Side-chain edits in a nanobody directed at a bacterial thioesterase domain-containing protein

Target sequence: MLSTEQMNAHTRNTLVGHLGIDFTVSEDGYVEATMPVDERTIQSYGYLHGGATIALAETVAGVGTFSIALPDKSCVGMQISASHISSARTGETVVAKGQIIHRGKSTHVWDVNVYAVDDNRLISTIRVTNAIVKNRNPSIFAE

Starting nanobody (VHH): EVQLVESGGGLVQAGGSLRLSCVASGINLEDSLLAWYRQPPGNERDWVATIFFGLIWYADSVKGRFTVSRDNAKNTLYLQMNSLEPEDTATYYCWDYFRNIWGQGTLVTVSS

In silico complex, binder last:
Amino acid sequence: MLSTEQMNAHTRNTLVGHLGIDFTVSEDGYVEATMPVDERTIQSYGYLHGGATIALAETVAGVGTFSIALPDKSCVGMQISASHISSARTGETVVAKGQIIHRGKSTHVWDVNVYAVDDNRLISTIRVTNAIVKNRNPSIFAE
Amino acid sequence: EVQLVESGGGLVQAGGSLRLSCVASGINLEDSLLAWYRQPPGNERDWVATIFFGLIWYADSVKGRFTVSRDNAKNTLYLQMNSLEPEDTATYYCWDYFRNIWGQGTLVTVSS
């Protein structure tokens, strides 16, 4: 597994860094990351945007599968299913806790639950399916 | 613009050594996931080695004979190839995983 420092370093200059996502736990098949509820992640009423929560969950599962698939395979997202249970407000922080529940040869399935940090309120429960594929053939991209 | 340029290929006798270079421009190799691939004549492209931060992986077929290193000051990735065999004959490519950028390749021919 990549360390949290490595996960944060390689995602810093992407959507992940733009949303303020910070990886805090990295274990084999288990990943945690935090995300602030602020102007980057809120919807028009000042609550955490459900789409931002989904982006957090996809990030946790995606980086988790990426770390497992190294060194010679790629990870692509396939499906996400989300149930949004509670809201979070501007000023809160949420934590996504991702656990791999199926580690197949060609697919990984992650269970990602998102909680409010301060009171452990369940914000969302999210299932992520990632495909494991060979790295792309350069002849396709020579054009 | 981001470019990767391989060099150092050539003709070498079996048992010999060769060092390949991959010079990057427009990116910082230090925080990239970089790989060496090779394509033997008439065959698919095969994974050789990967470097990401302080982690290095090798294909079983090259382990103990090939060594990857990186010079961050020169923004250059190296592949030191020792104890070369005729089956190591291929065009060797460096690859940046996150940007999906390949070099044009450098040909290595190992004669018996």

The site comprises the target's helical residues Q6, A9, H10 and F66, strand residue S74, and loop residues L2, L70 to K73 and N135 to P138. Initially, the binder's CDR2 lies against target L2 to H10 and L70 to P71, CDR1 and CDR3 meet target F66, and CDR3 and the framework share the target's N135 loop. All structures and binding outcomes here are computed, not measured. Numbering is sequential along each chain, and residues belong to the binder unless assigned to the target.

1. The W95L mutant looks, in prediction, like a step backward from the starting design. W95 in CDR3 rests against target N135, whereas the leucine mutant has no reliable pose. A flat ring may support the asparagine amide better than a branched aliphatic group does.

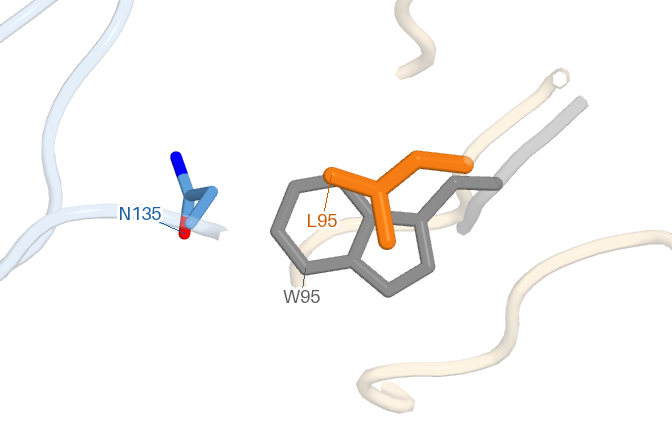
W95L beside target N135, with the old side chain gray, the new one orange and target residues blue. Throughout, dashed lines are the polar contacts of just the one model drawn; the text follows the consensus of the predictions, so the two can differ.

2. For F52M, L55K and F98S together, predicted affinity falls sharply. In the running best, F52 (CDR2) contacts target L2, H10 and F66, L55 (CDR2) grazes target L2 and Q6, and F98 (CDR3) meets target H10 and F66. The mutant cannot be placed with confidence, and no single edit can be blamed.

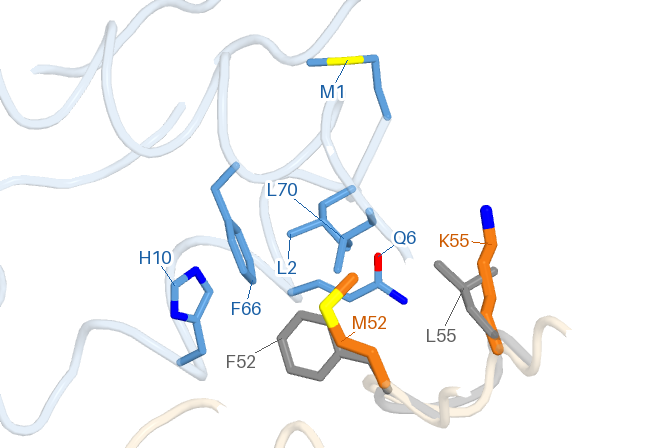
F52M and L55K, laid onto the earlier pose, near target L2, Q6, H10 and F66.

3. Here F98S is examined alone, and predicted binding is essentially unaffected. Serine only brushes target H10, and both this position and F52 lose their packing against target F66. The ring at 98 thus appears dispensable, although the edit is not retained.

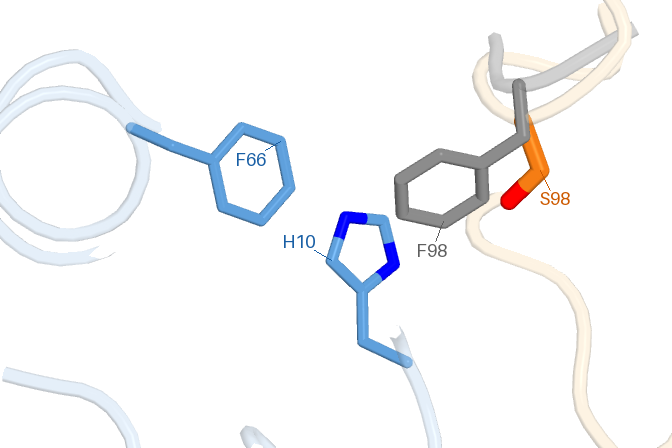
F98S with target H10 and F66.

4. According to the prediction, the D31V mutant binds worse than the running best. D31 in CDR1 makes only glancing contact with target R12, yet the valine mutant lacks a dependable pose. So slight a contact does not explain the loss.

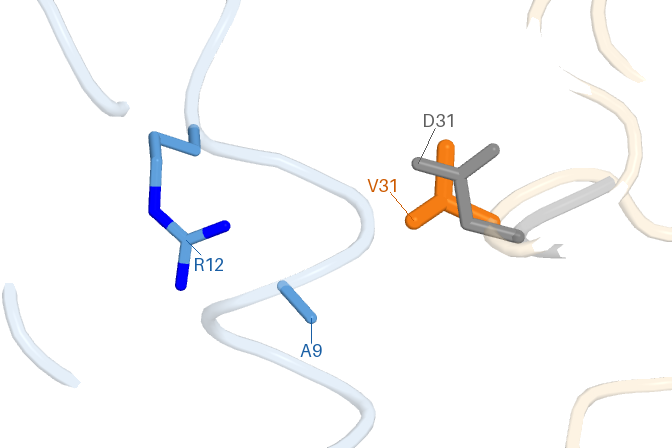
D31V with target A9 and R12.

5. G54D, Y97Q and F98S are evaluated jointly, and the result is a tighter predicted binder. G54 (CDR2) has no stable contact, whereas aspartate hydrogen-bonds to target Q6. Glutamine at 97 (CDR3) exchanges tyrosine's packing against target F66 and S74 for hydrogen bonds to target S74 and N135. S98 again skims target H10, F52 leaves target F66, and T50 loses its hydrogen bond to the target's P71 backbone. Since F98S alone is neutral, the new polar pairings plausibly supply the gain, but neither is isolated. This mutant becomes the running best.

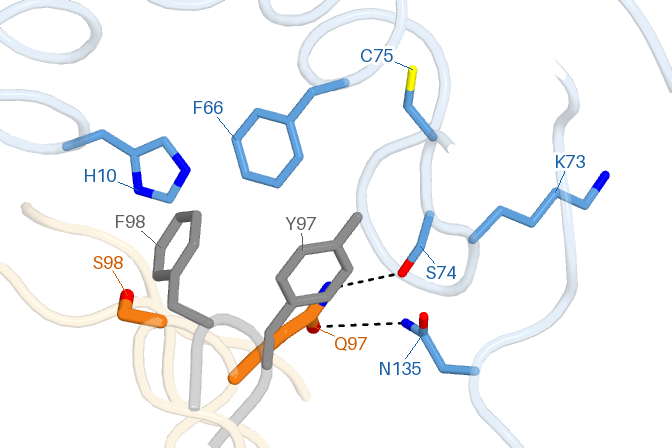
Y97Q and F98S with target H10, F66, S74 and N135.

6. If D31G and F52T are made, binding is expected to be far worse. In the running best, D31 now forms a salt bridge with target R12, and F52 lies against target L2 and H10. The edits remove both a charge and a large hydrophobic surface, and no credible pose remains. Their effects cannot be separated here.

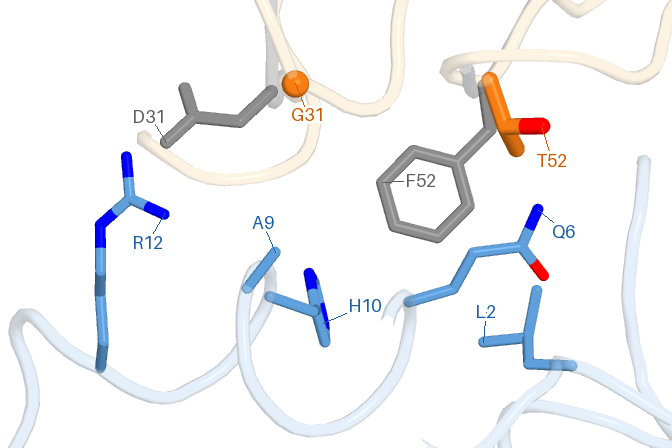
F52T and D31G, laid onto the earlier pose, near target L2, H10 and R12.

7. The F52P mutant looks like a long step backward in the model, and its placement is uncertain. Proline probably cannot span the gap to target L2 and H10 that phenylalanine fills, and it may also distort the CDR2 backbone.

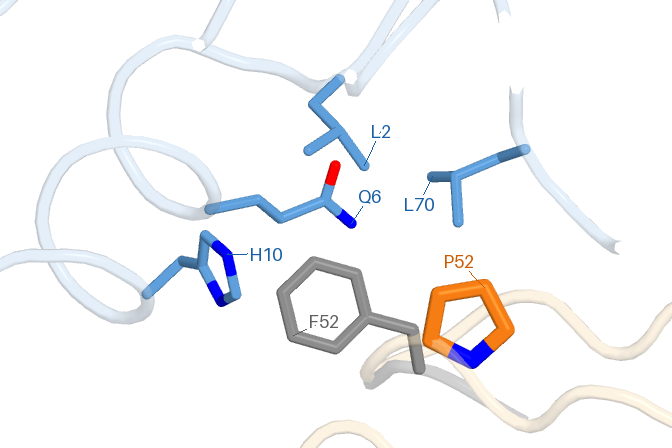
F52P, laid onto the earlier pose, near target L2, Q6 and H10.

8. With T50P, Q97N and N100S, predicted affinity is far lower. Beforehand, T50 (CDR2) sits against target P71, Q97 hydrogen-bonds to target S74 and N135, and N100 (CDR3) has no persistent contact. The mutant yields no trustworthy pose. Proline could disturb the backbone and asparagine could fall short of glutamine's partners, but neither possibility is tested alone.

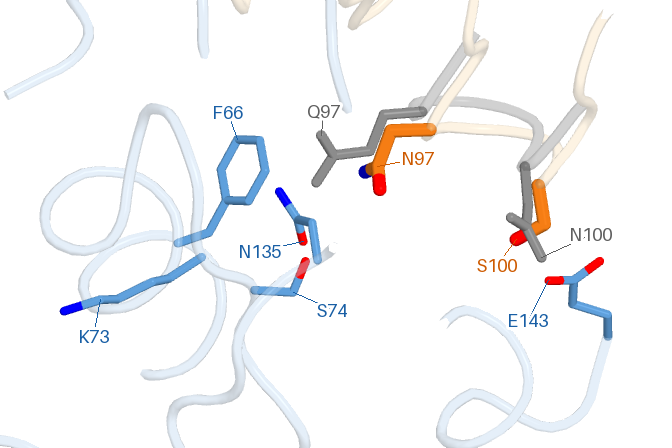
Q97N and N100S, laid onto the earlier pose, near target K73, S74 and N135.

9. Next L55I is examined, and modelled binding is about the same. Like leucine, its isomer only grazes target L2 and Q6. Elsewhere, framework E44 gains a salt bridge with target R136, while D54 loses its hydrogen bond to target Q6. The running best stands.

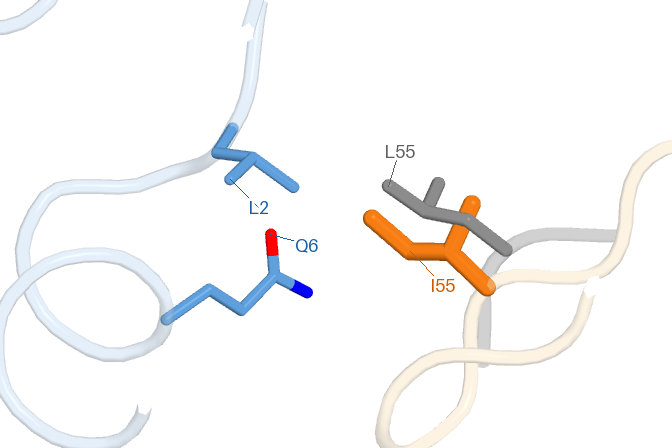
L55I with target L2 and Q6.

10. The prediction has the F52S mutant binding far worse than the running best. The ring that meets target L2 and H10 is gone, and no pose is well defined. Together with the proline result, this suggests that position 52 needs substantial hydrophobic bulk.

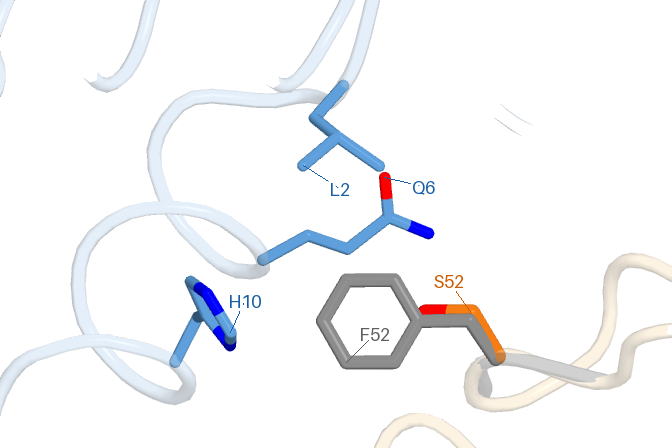
F52S, laid onto the earlier pose, near target L2, Q6 and H10.

11. Evaluated together, D31Q and W57V give a much looser predicted binder, with no reliable pose. Glutamine lacks the charge with which D31 pairs with target R12. Valine offers much less surface than W57 (CDR2), which covers target L70 and P71. Either change could contribute.

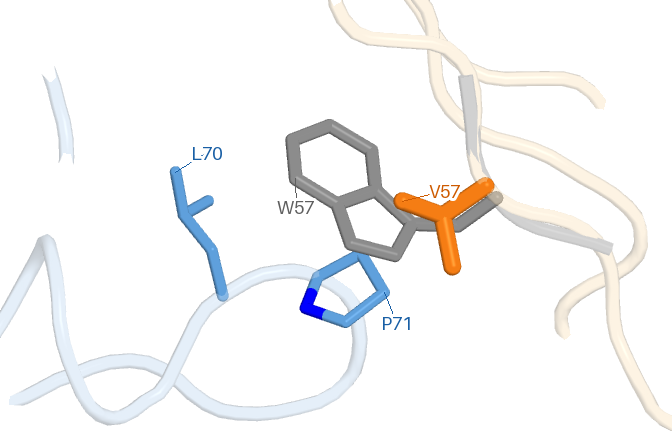
W57V with target L70 and P71.

12. If L34M and L55Y are introduced, the binder is predicted to bind worse. Position 34 (CDR1) has no lasting target contact with either side chain. Y55 presses on target Q6, which leucine only grazes, and F52 also gains contact there. However, D54 loses its bond to target Q6 and W57 leaves target L70. Tyrosine may crowd this edge, although an internal effect of M34 is not excluded.

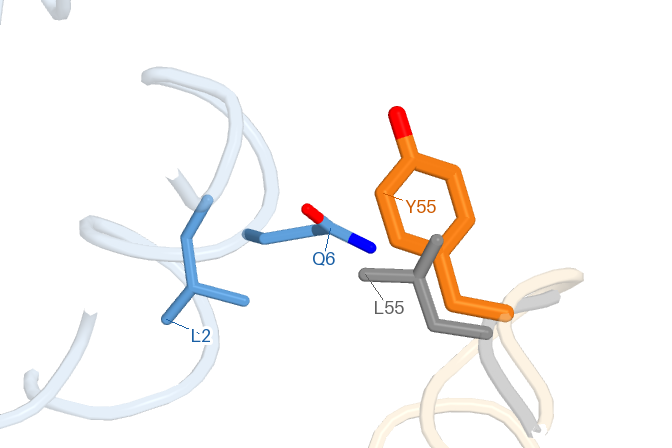
L55Y with target L2 and Q6.

13. The D31L mutant looks like a draw in the prediction and is not retained. Leucine gives up the salt bridge with target R12 and finds no steady replacement. The bridge therefore seems to matter little, which points tentatively to F52T and W57V in mutants 6 and 11. The contacts do not explain why valine fares worse at 31 in the starting design.

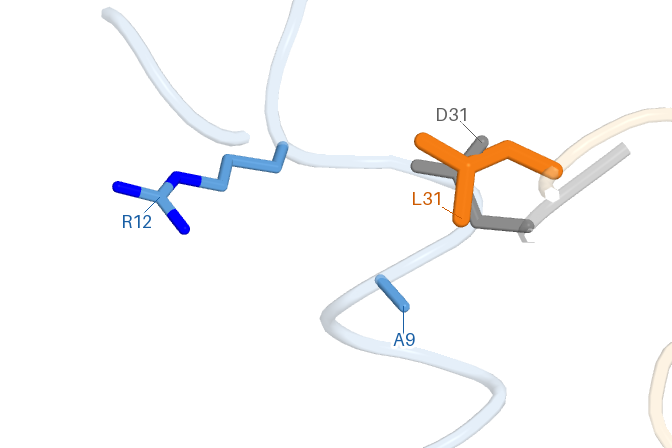
D31L with target A9 and R12.

14. For W95F, predicted affinity rises, and the mutant becomes the running best. Phenylalanine keeps tryptophan's packing against target N135. Framework Y37 and CDR2 T50 gain hydrogen bonds to the backbone of target D72 and P71, respectively, and E44 pairs with target K134, although W57 loses target L70. Given the leucine result, a smaller ring may preserve a useful aromatic face while letting its neighbours settle closer.

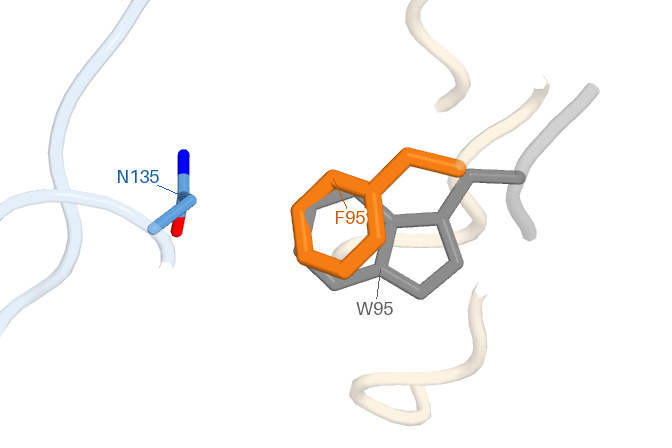
W95F with target N135.

15. When Q97K is examined, predicted binding is diminished. In the running best, Q97 hydrogen-bonds to target S74 and the target's K73 backbone. Lysine keeps the backbone bond and lies against target F66 and S74, but no longer hydrogen-bonds to the serine. A positive charge may suit this spot less well than a neutral amide, which can both donate and accept.

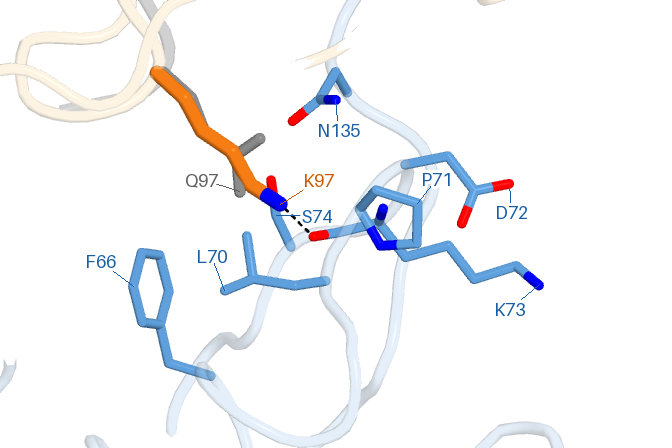
Q97K with target F66, K73 and S74.

16. According to the prediction, the mutant with L33A and F52M binds far better than the running best, which it replaces. L33 (CDR1) packs against target F66 and L70, which alanine only brushes. M52 keeps the contacts with target L2 and H10 and also reaches target F66. D31 now rests on target A9 and hydrogen-bonds through its backbone to target H10, and W57 regains target L70. The E44 bridge to target K134 and the Q97 bond to target S74 are lost. Alanine may make room for the flexible methionine. F52M also occurs in mutant 2, with L33 intact and different accompanying edits, so its value may depend on context, and neither edit is isolated.

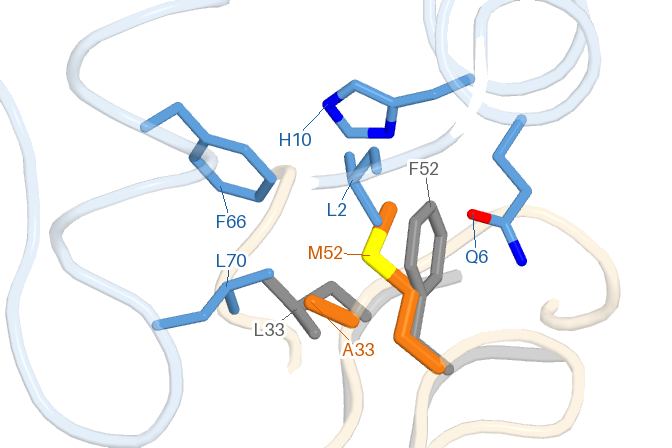
F52M and L33A with target L2, H10, F66 and L70.

17. The combination of F53Y, L55E and Q97L is computed to be a far looser binder, without a dependable pose. Tyrosine adds a hydroxyl where F53 (CDR2) meets target Q6 and A9, and glutamate puts a second negative charge beside D54, near target L2 and Q6. Leucine's side chain cannot reproduce the Q97 bond to the target's K73 backbone. The individual costs are unresolved.

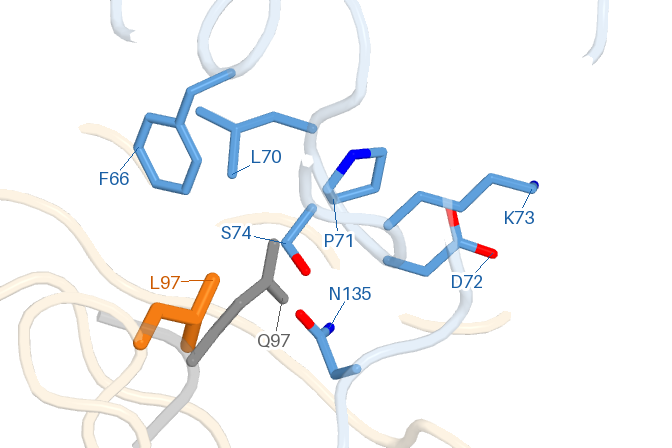
Q97L with target F66, K73 and S74.

The best design overall is mutant 16, which carries L33A, F52M, G54D, W95F, Y97Q and F98S. It has a confidently modelled interface and is predicted to bind far better than the start.

Final sequence: EVQLVESGGGLVQAGGSLRLSCVASGINLEDSALAWYRQPPGNERDWVATIMFDLIWYADSVKGRFTVSRDNAKNTLYLQMNSLEPEDTATYYCFDQSRNIWGQGTLVTVSS

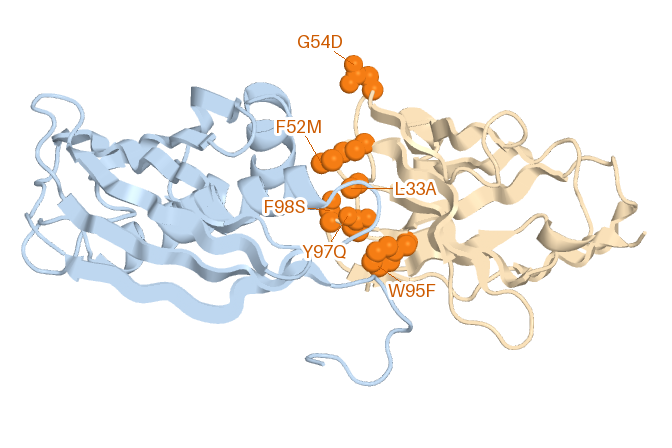
The final complex, with the target pale blue, the binder pale orange and side chains that differ from the start as orange spheres.

For this target, the predictions favor a large hydrophobic side chain at 52 against target L2, H10 and F66, best as methionine paired with alanine at 33. They favor an aromatic ring at 95 against target N135, with phenylalanine preferred to tryptophan. The best design also has hydrogen-bonding side chains at 54 and 97: aspartate for target Q6 and glutamine for the target's K73 backbone.

Several unchanged residues complete the modelled interface. F53 covers target Q6 and A9, while W47, T50 and W57 surround target L70 to D72. Framework Y37, E44, R45 and W102 engage target N135 to P138. Neither a ring at 98 nor a salt bridge from 31 appears necessary.

The predictions disfavor serine or proline at 52, leucine at 95, lysine at 97 and valine at 31. Threonine at 52, proline at 50, valine at 57, tyrosine at 53, asparagine or leucine at 97, and charged or aromatic residues at 55 also warrant caution, although each fares poorly only in combinations.